The binder covered a mixed surface of loops, helices and strands on TsaE, a tRNA threonylcarbamoyladenosine biosynthesis protein from Burkholderiaceae. This surface offered nonpolar side chains, exposed backbone and a few charges, and the 92-residue minibinder met it mainly through its first helix.

Target sequence: MPAAPVASVEPLTPLSERVFELPDEAASLAFGERFANALRATRAGLHVHLLGDLGAGKTTLVRATLHALGHTGRVRSPTYTLVEPYRIVPREDDVNELEAPRVYDIYHFDLYRFADPAEWIEAGFREYFDGHALCLVEWPQKAGALIGAPDLSLSLDLAGEGRVLTARAYSARGKDCLDRC

Starting binder: SEEELLEEIKIITKNQIKYLLAEVKELVEIYKKKGLSEEEIIEKLLKKVDKKAKIMQQDVEKLSEKGRKEFEKFFRKLMEDFFAKMYKLVKQ

Here is the predicted structure of the unmutated complex.
Amino acid sequence: MPAAPVASVEPLTPLSERVFELPDEAASLAFGERFANALRATRAGLHVHLLGDLGAGKTTLVRATLHALGHTGRVRSPTYTLVEPYRIVPREDDVNELEAPRVYDIYHFDLYRFADPAEWIEAGFREYFDGHALCLVEWPQKAGALIGAPDLSLSLDLAGEGRVLTARAYSARGKDCLDRC
Amino acid sequence: SEEELLEEIKIITKNQIKYLLAEVKELVEIYKKKGLSEEEIIEKLLKKVDKKAKIMQQDVEKLSEKGRKEFEKFFRKLMEDFFAKMYKLVKQ
């Protein structure tokens, strides 16, 4: 018998939806760069749900996005620690007049192993979703409603040897970001 | 257009309320297991609702005075229904 779903939320109504075909890894990396550029332009925090089965490419997308924003180290999904923080400080020579420099506070969540709603509250995870940080959440359904409504969801589905990415916006910030991609 | 903006804000608000109600349901169960009184639970939930309501007001400032009045009527009815459900969950 299938497992009962974690606390259900009625389906949300997206403000907009866009579909991106990602035939190979290079296309996925290119989307990560476009997404990073959109994030720079919005200049606000964003709560992003990353959807898709194991192996769908969610962590690869996170890695591509973080690298495009300026992170140079490893990016692995934090399946055991649940959250991995990143602080990306622009290099002095990367600053230009068209794009104001900014520090990126980014939290990458992987909730695959998450099982205890009381832990969410006691650990204070809600504080990471403060409207100023970028929160990239894998397996958000595991936290149910405690995770909060997303600004944007990115769903990755297998399509032959590549992927199809379906992006849905649920807030003004999400729509602005998505329109720029 | 003003009509499109108002409809977008209504959609966003409905989505936020759907999530908030589901979150309240989970929080009530957690707080009851921790032994909090109904009064303590209501106090915590009202603080959360107040914070969320402030966030929901951010986009309303983009509307005309007519649009704000229409949204106010919509929001009042939506929140009345929300509070009725919230108090019922606490009392169960």

Every structure and outcome here came from prediction, with no binding measured in an experiment. Each mutant was compared with its parent, the best design up to that point.

## Mutant 1: K48A

K48A scored level with the parent and was not kept. The lysine, on binder helix 2, had sat near the like charge of target R126, whereas alanine made no lasting contact. Removing that possible repulsion brought no evident benefit.

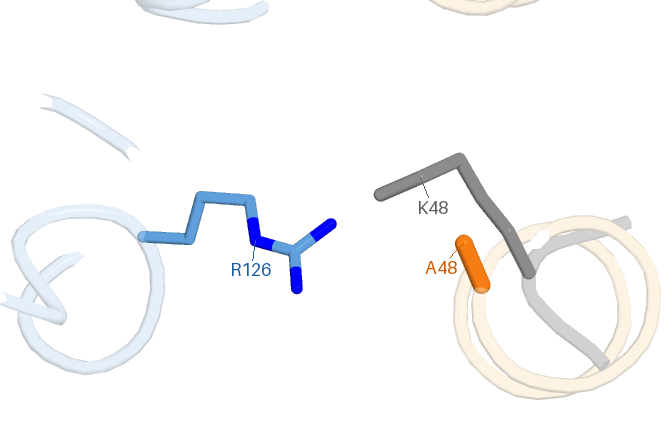
K48A beside target R126, with the old side chain in gray, the new one in orange and the target in blue. Each close-up shows one of several predicted models, with close polar atoms joined by dashes; some don't hold up in repeat predictions, and the text doesn't count them.

## Mutant 2: E8Y

E8Y scored far below the parent. The glutamate, early in helix 1, had rested against target L15 and formed a salt bridge with target K175. Tyrosine lacked the charge for that pairing, a plausible cause, although the mutant could not be placed reliably enough to read its contacts.

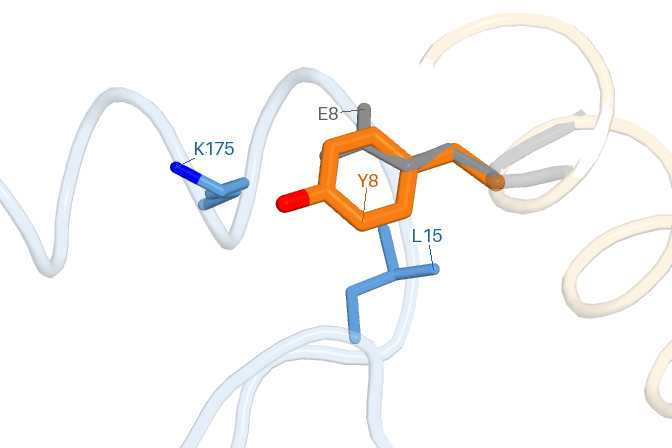
E8Y with target L15 and K175.

## Mutant 3: K18L

K18L scored above the parent and took its place. In helix 1, the lysine had touched target E10 and hydrogen-bonded to the backbone of target P11; leucine kept only the E10 contact. Farther along, binder E26 gained contacts with target G144 and A145, including a hydrogen bond to the A145 backbone. The benefit may have come from this better seating of the helix.

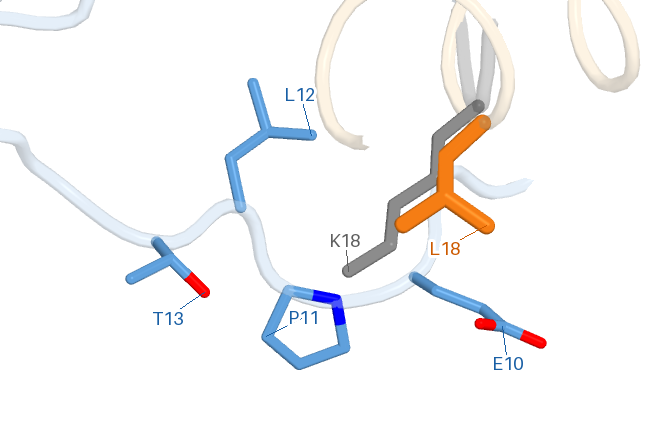
K18L with target E10, P11, L12 and T13.

## Mutant 4: E26Q

With E26Q, the design scored above its parent, and the replacement was carried forward. Glutamate had lain against target G144, A145 and L146, hydrogen-bonding to the A145 backbone. Glutamine touched target A7, G144 and L146 and bonded to the backbone of A143, A145 and L146. Its amide probably suited this site because, unlike a carboxylate, it could donate hydrogen bonds to carbonyl oxygens.

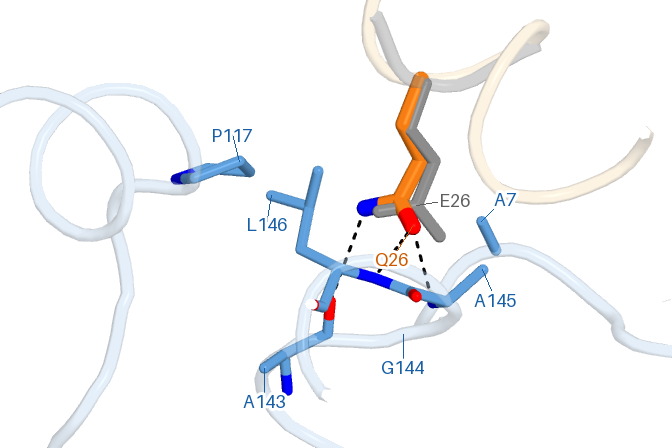
E26Q among target A7, P117 and A143 through L146.

## Mutant 5: N15F

N15F fell far below the parent. The asparagine, in helix 1, had touched target L12 and hydrogen-bonded to the backbone of target T13. Phenylalanine kept L12 and reached target A149, P150 and Y170, but gave up the bond. Binder I11 also lost target T13, and binder Y19 lost target L12. The added nonpolar contact apparently could not repay these losses.

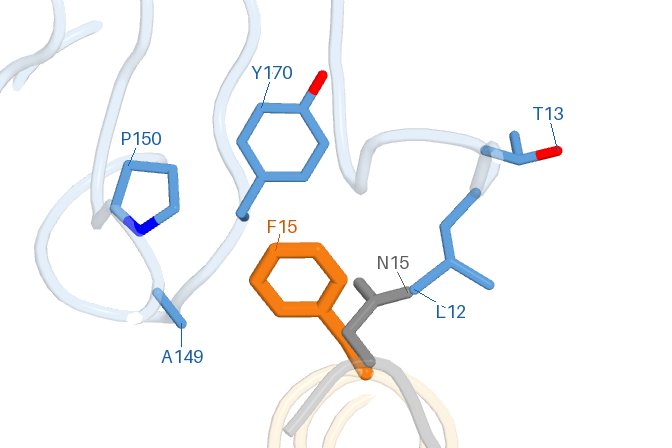
N15F with target L12, T13, A149, P150 and Y170.

## Mutant 6: I11F/K34Y

The pair I11F/K34Y scored far below the parent. Binder I11 had lain against target T13 and L15, while binder K34 had formed a salt bridge with target E122. The mutant had no dependable placement on the target. Crowding at position 11 or the missing charge at 34 could have been responsible, but the two were not tested separately.

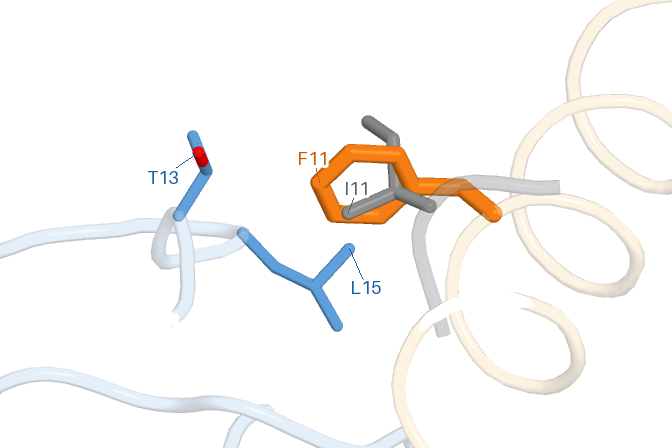
I11F with target T13 and L15.

## Mutant 7: N15L

N15L also landed far below the parent, and its position on the target was uncertain. Leucine was close to asparagine in size, yet its side chain could not bond to the backbone of target T13. Together with N15F, this suggested that the polar amide mattered, beyond any question of bulk.

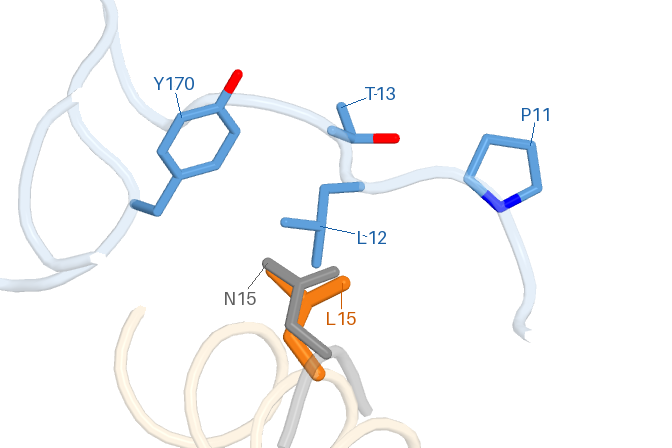
N15L with target P11, L12, T13 and Y170.

## Mutant 8: A22D

A22D scored far below the parent. Both alanine and aspartate touched target V9 from the middle of helix 1, but in the mutant binder L27 lost contact with target I121. A charge against valine was probably costly, as was aspartate's weaker preference for a helix.

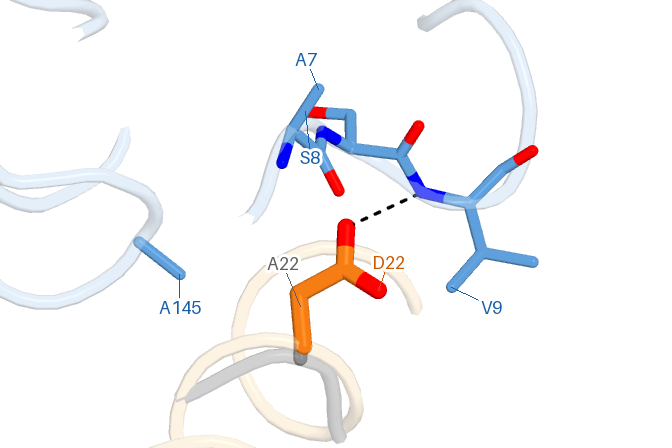
A22D with target A7, S8, V9 and A145.

## Mutant 9: E8G

E8G came in below the parent. Glycine only grazed target L15, and the salt bridge to target K175 was gone. The drop was smaller than with tyrosine, but both results pointed to a role for glutamate's reach and negative charge.

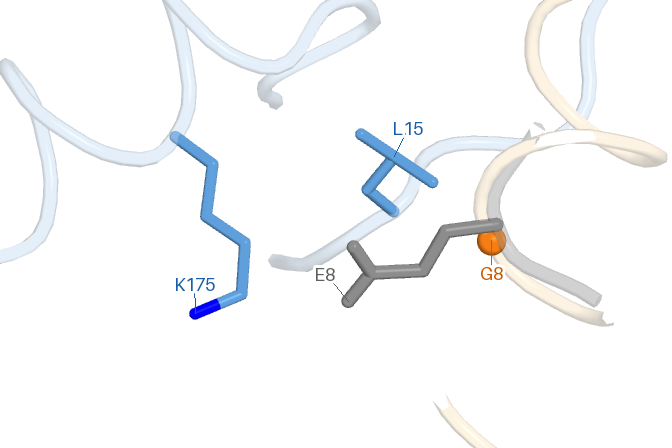
E8G with target L15 and K175.

## Mutant 10: A22E/I30V

Together, A22E/I30V scored far below the parent. Binder residue 22 still touched target V9, and valine at 30 kept isoleucine's contacts with target P117, A118 and I121, so the contacts did not explain the drop. An acid beside V9 recalled A22D, though the shorter side chain at 30 may also have contributed.

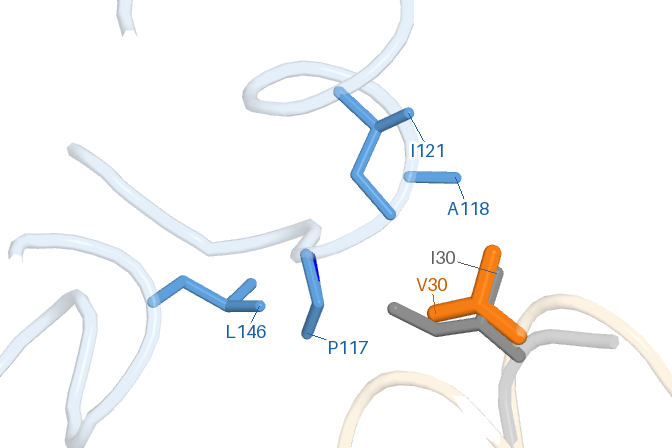
I30V with target P117, A118, I121 and L146.

## Mutant 11: A22Y

A22Y scored below the parent. Tyrosine retained target V9 and added contact and a hydrogen bond with target E10. Elsewhere, binder Y19 gained a bond to the backbone of target G144, and binder I30 reached target L146. These gains left the outcome unexplained; perhaps the large ring fitted less comfortably than alanine's methyl group.

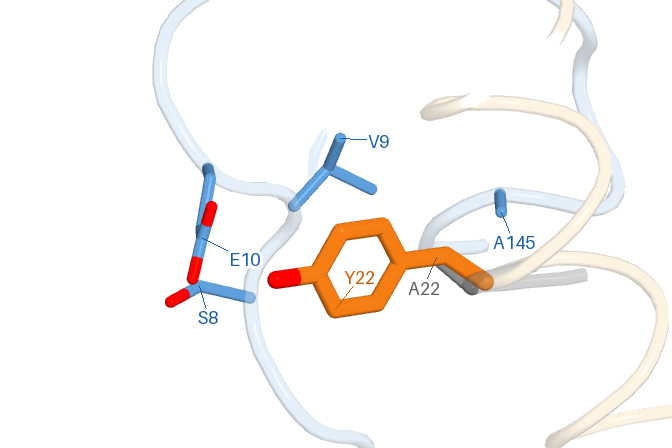
A22Y with target S8, V9, E10 and A145.

## Mutant 12: A22P/K51R

A22P/K51R finished below the parent. Proline touched target A145 in place of V9, and arginine at 51, on helix 2, made no persistent contact where lysine had been near target R126. Binder L18 gained target L12, but binder Y19 lost its bond to the target G148 backbone, and binder Q26 lost its bond to target A143 and its contact with G144. Proline may have distorted helix 1, although its effect was not isolated.

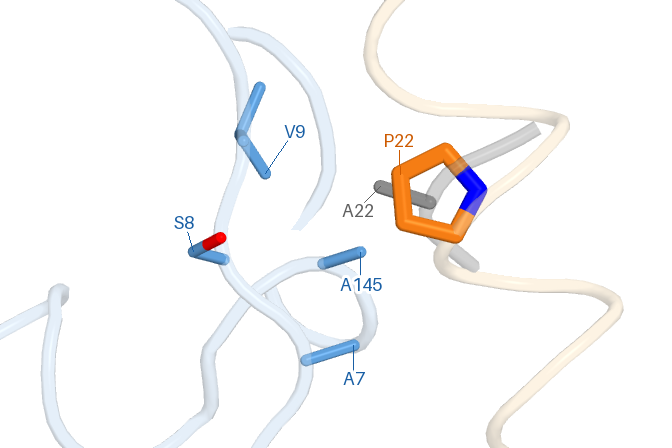
A22P with target A7, S8, V9 and A145.

## Mutant 13: I12D/A22G

The double replacement I12D/A22G scored below the parent. Binder I12 had touched target L15 and S171, and aspartate kept only S171. Glycine at 22 gave up target V9 and merely brushed A7 and A145. Binder Y19 again lost its bond to target G148, and binder Q26 its contact with target G144. Either replacement could have loosened the nonpolar packing or weakened the helix.

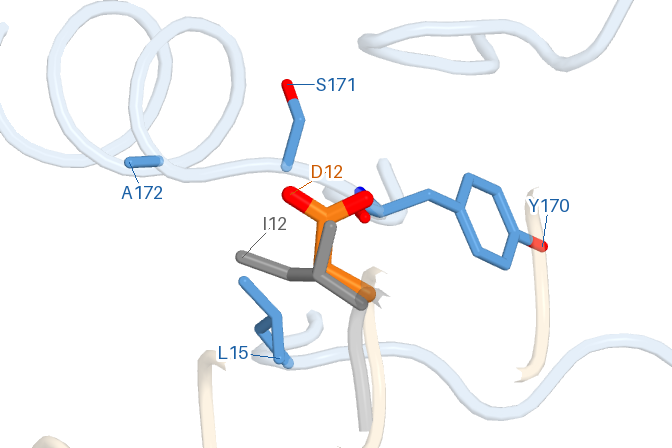
I12D with target L15, Y170, S171 and A172.

## Mutant 14: Y19W/K48N

Y19W/K48N scored above the parent, and both replacements were kept. On helix 1, tyrosine had contacted target V9, L12, A145, G148 and A149. Tryptophan held these, added target H49 and P150, and bonded to the backbone of A145 instead of G148. On helix 2, asparagine turned a like-charge encounter with target R126 into a hydrogen bond. Binder E23 traded contact with target L146 for a salt bridge to R126, although binder K52 now lay near that arginine.

Fuller packing by the larger ring and better pairing around R126 were both plausible contributors, and neither replacement could be credited alone.

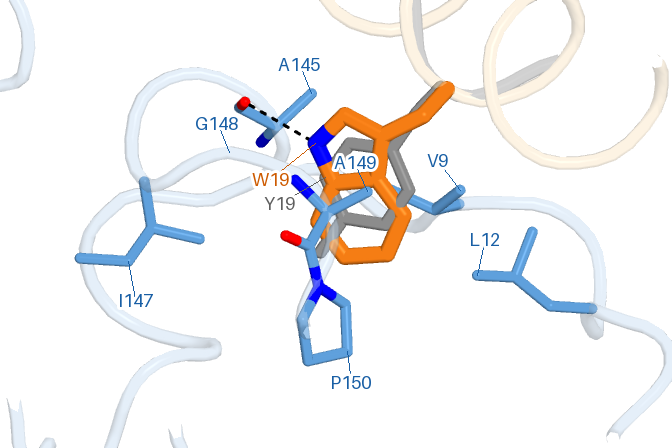
Y19W among target V9, L12, A145 and I147 through P150.

## Mutant 15: K62L

K62L scored about even with the parent and was not adopted. Neither side chain at this helix 2 position engaged the target consistently. Binder N48 lost its hydrogen bond to target R126 without evident cost, suggesting that this bond was dispensable.

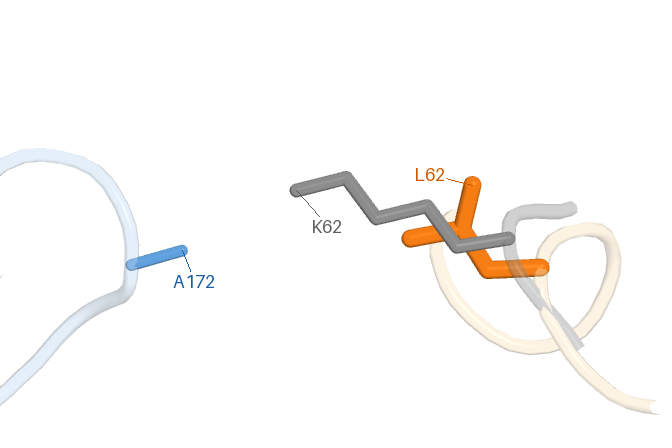
K62L with target A172.

## What the target favored

The best design was mutant 14, carrying K18L/Y19W/E26Q/K48N. It scored far above the starting binder, and its interface was predicted with confidence.

Final binder: SEEELLEEIKIITKNQILWLLAEVKQLVEIYKKKGLSEEEIIEKLLKNVDKKAKIMQQDVEKLSEKGRKEFEKFFRKLMEDFFAKMYKLVKQ

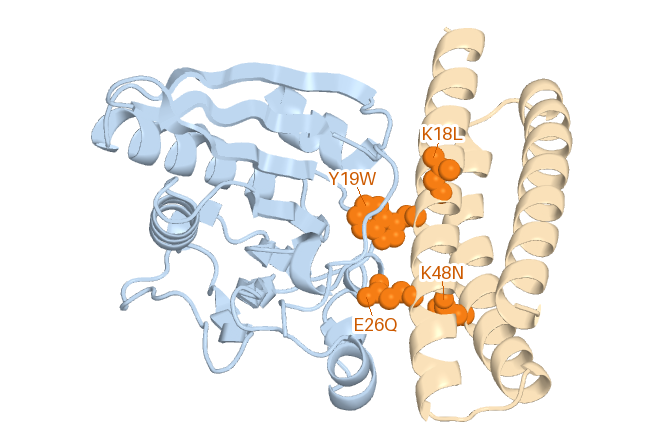
The final complex, with the target in pale blue, the binder in pale orange and side chains that differ from the start as orange spheres.

The predictions favored an interface carried by binder helix 1, with polar side chains placed to meet the target's backbone. Binder N15 bonded to target T13, and binder Q26 to target A143, A145 and L146. Between these amides, the preferred design had leucine at 18, a large aromatic at 19 and a small, helix-forming alanine at 22 against target V9.

Nonpolar side chains supported both ends, with binder I11 and I12 on target L15, and binder L27 and I30 around target I121. An acid at binder position 8 was favored opposite target K175. Binder E23 and K34 paired with target R126 and E122, respectively, though neither was tested alone.

The predictions argued against nonpolar replacements at binder position 15 and against removing the acid at 8. Every mutant that put charge, bulk, proline or glycine at 22 also scored below its parent. Extra contacts alone were not enough: the favored designs added them while keeping the backbone hydrogen bonds made from positions 15 and 26.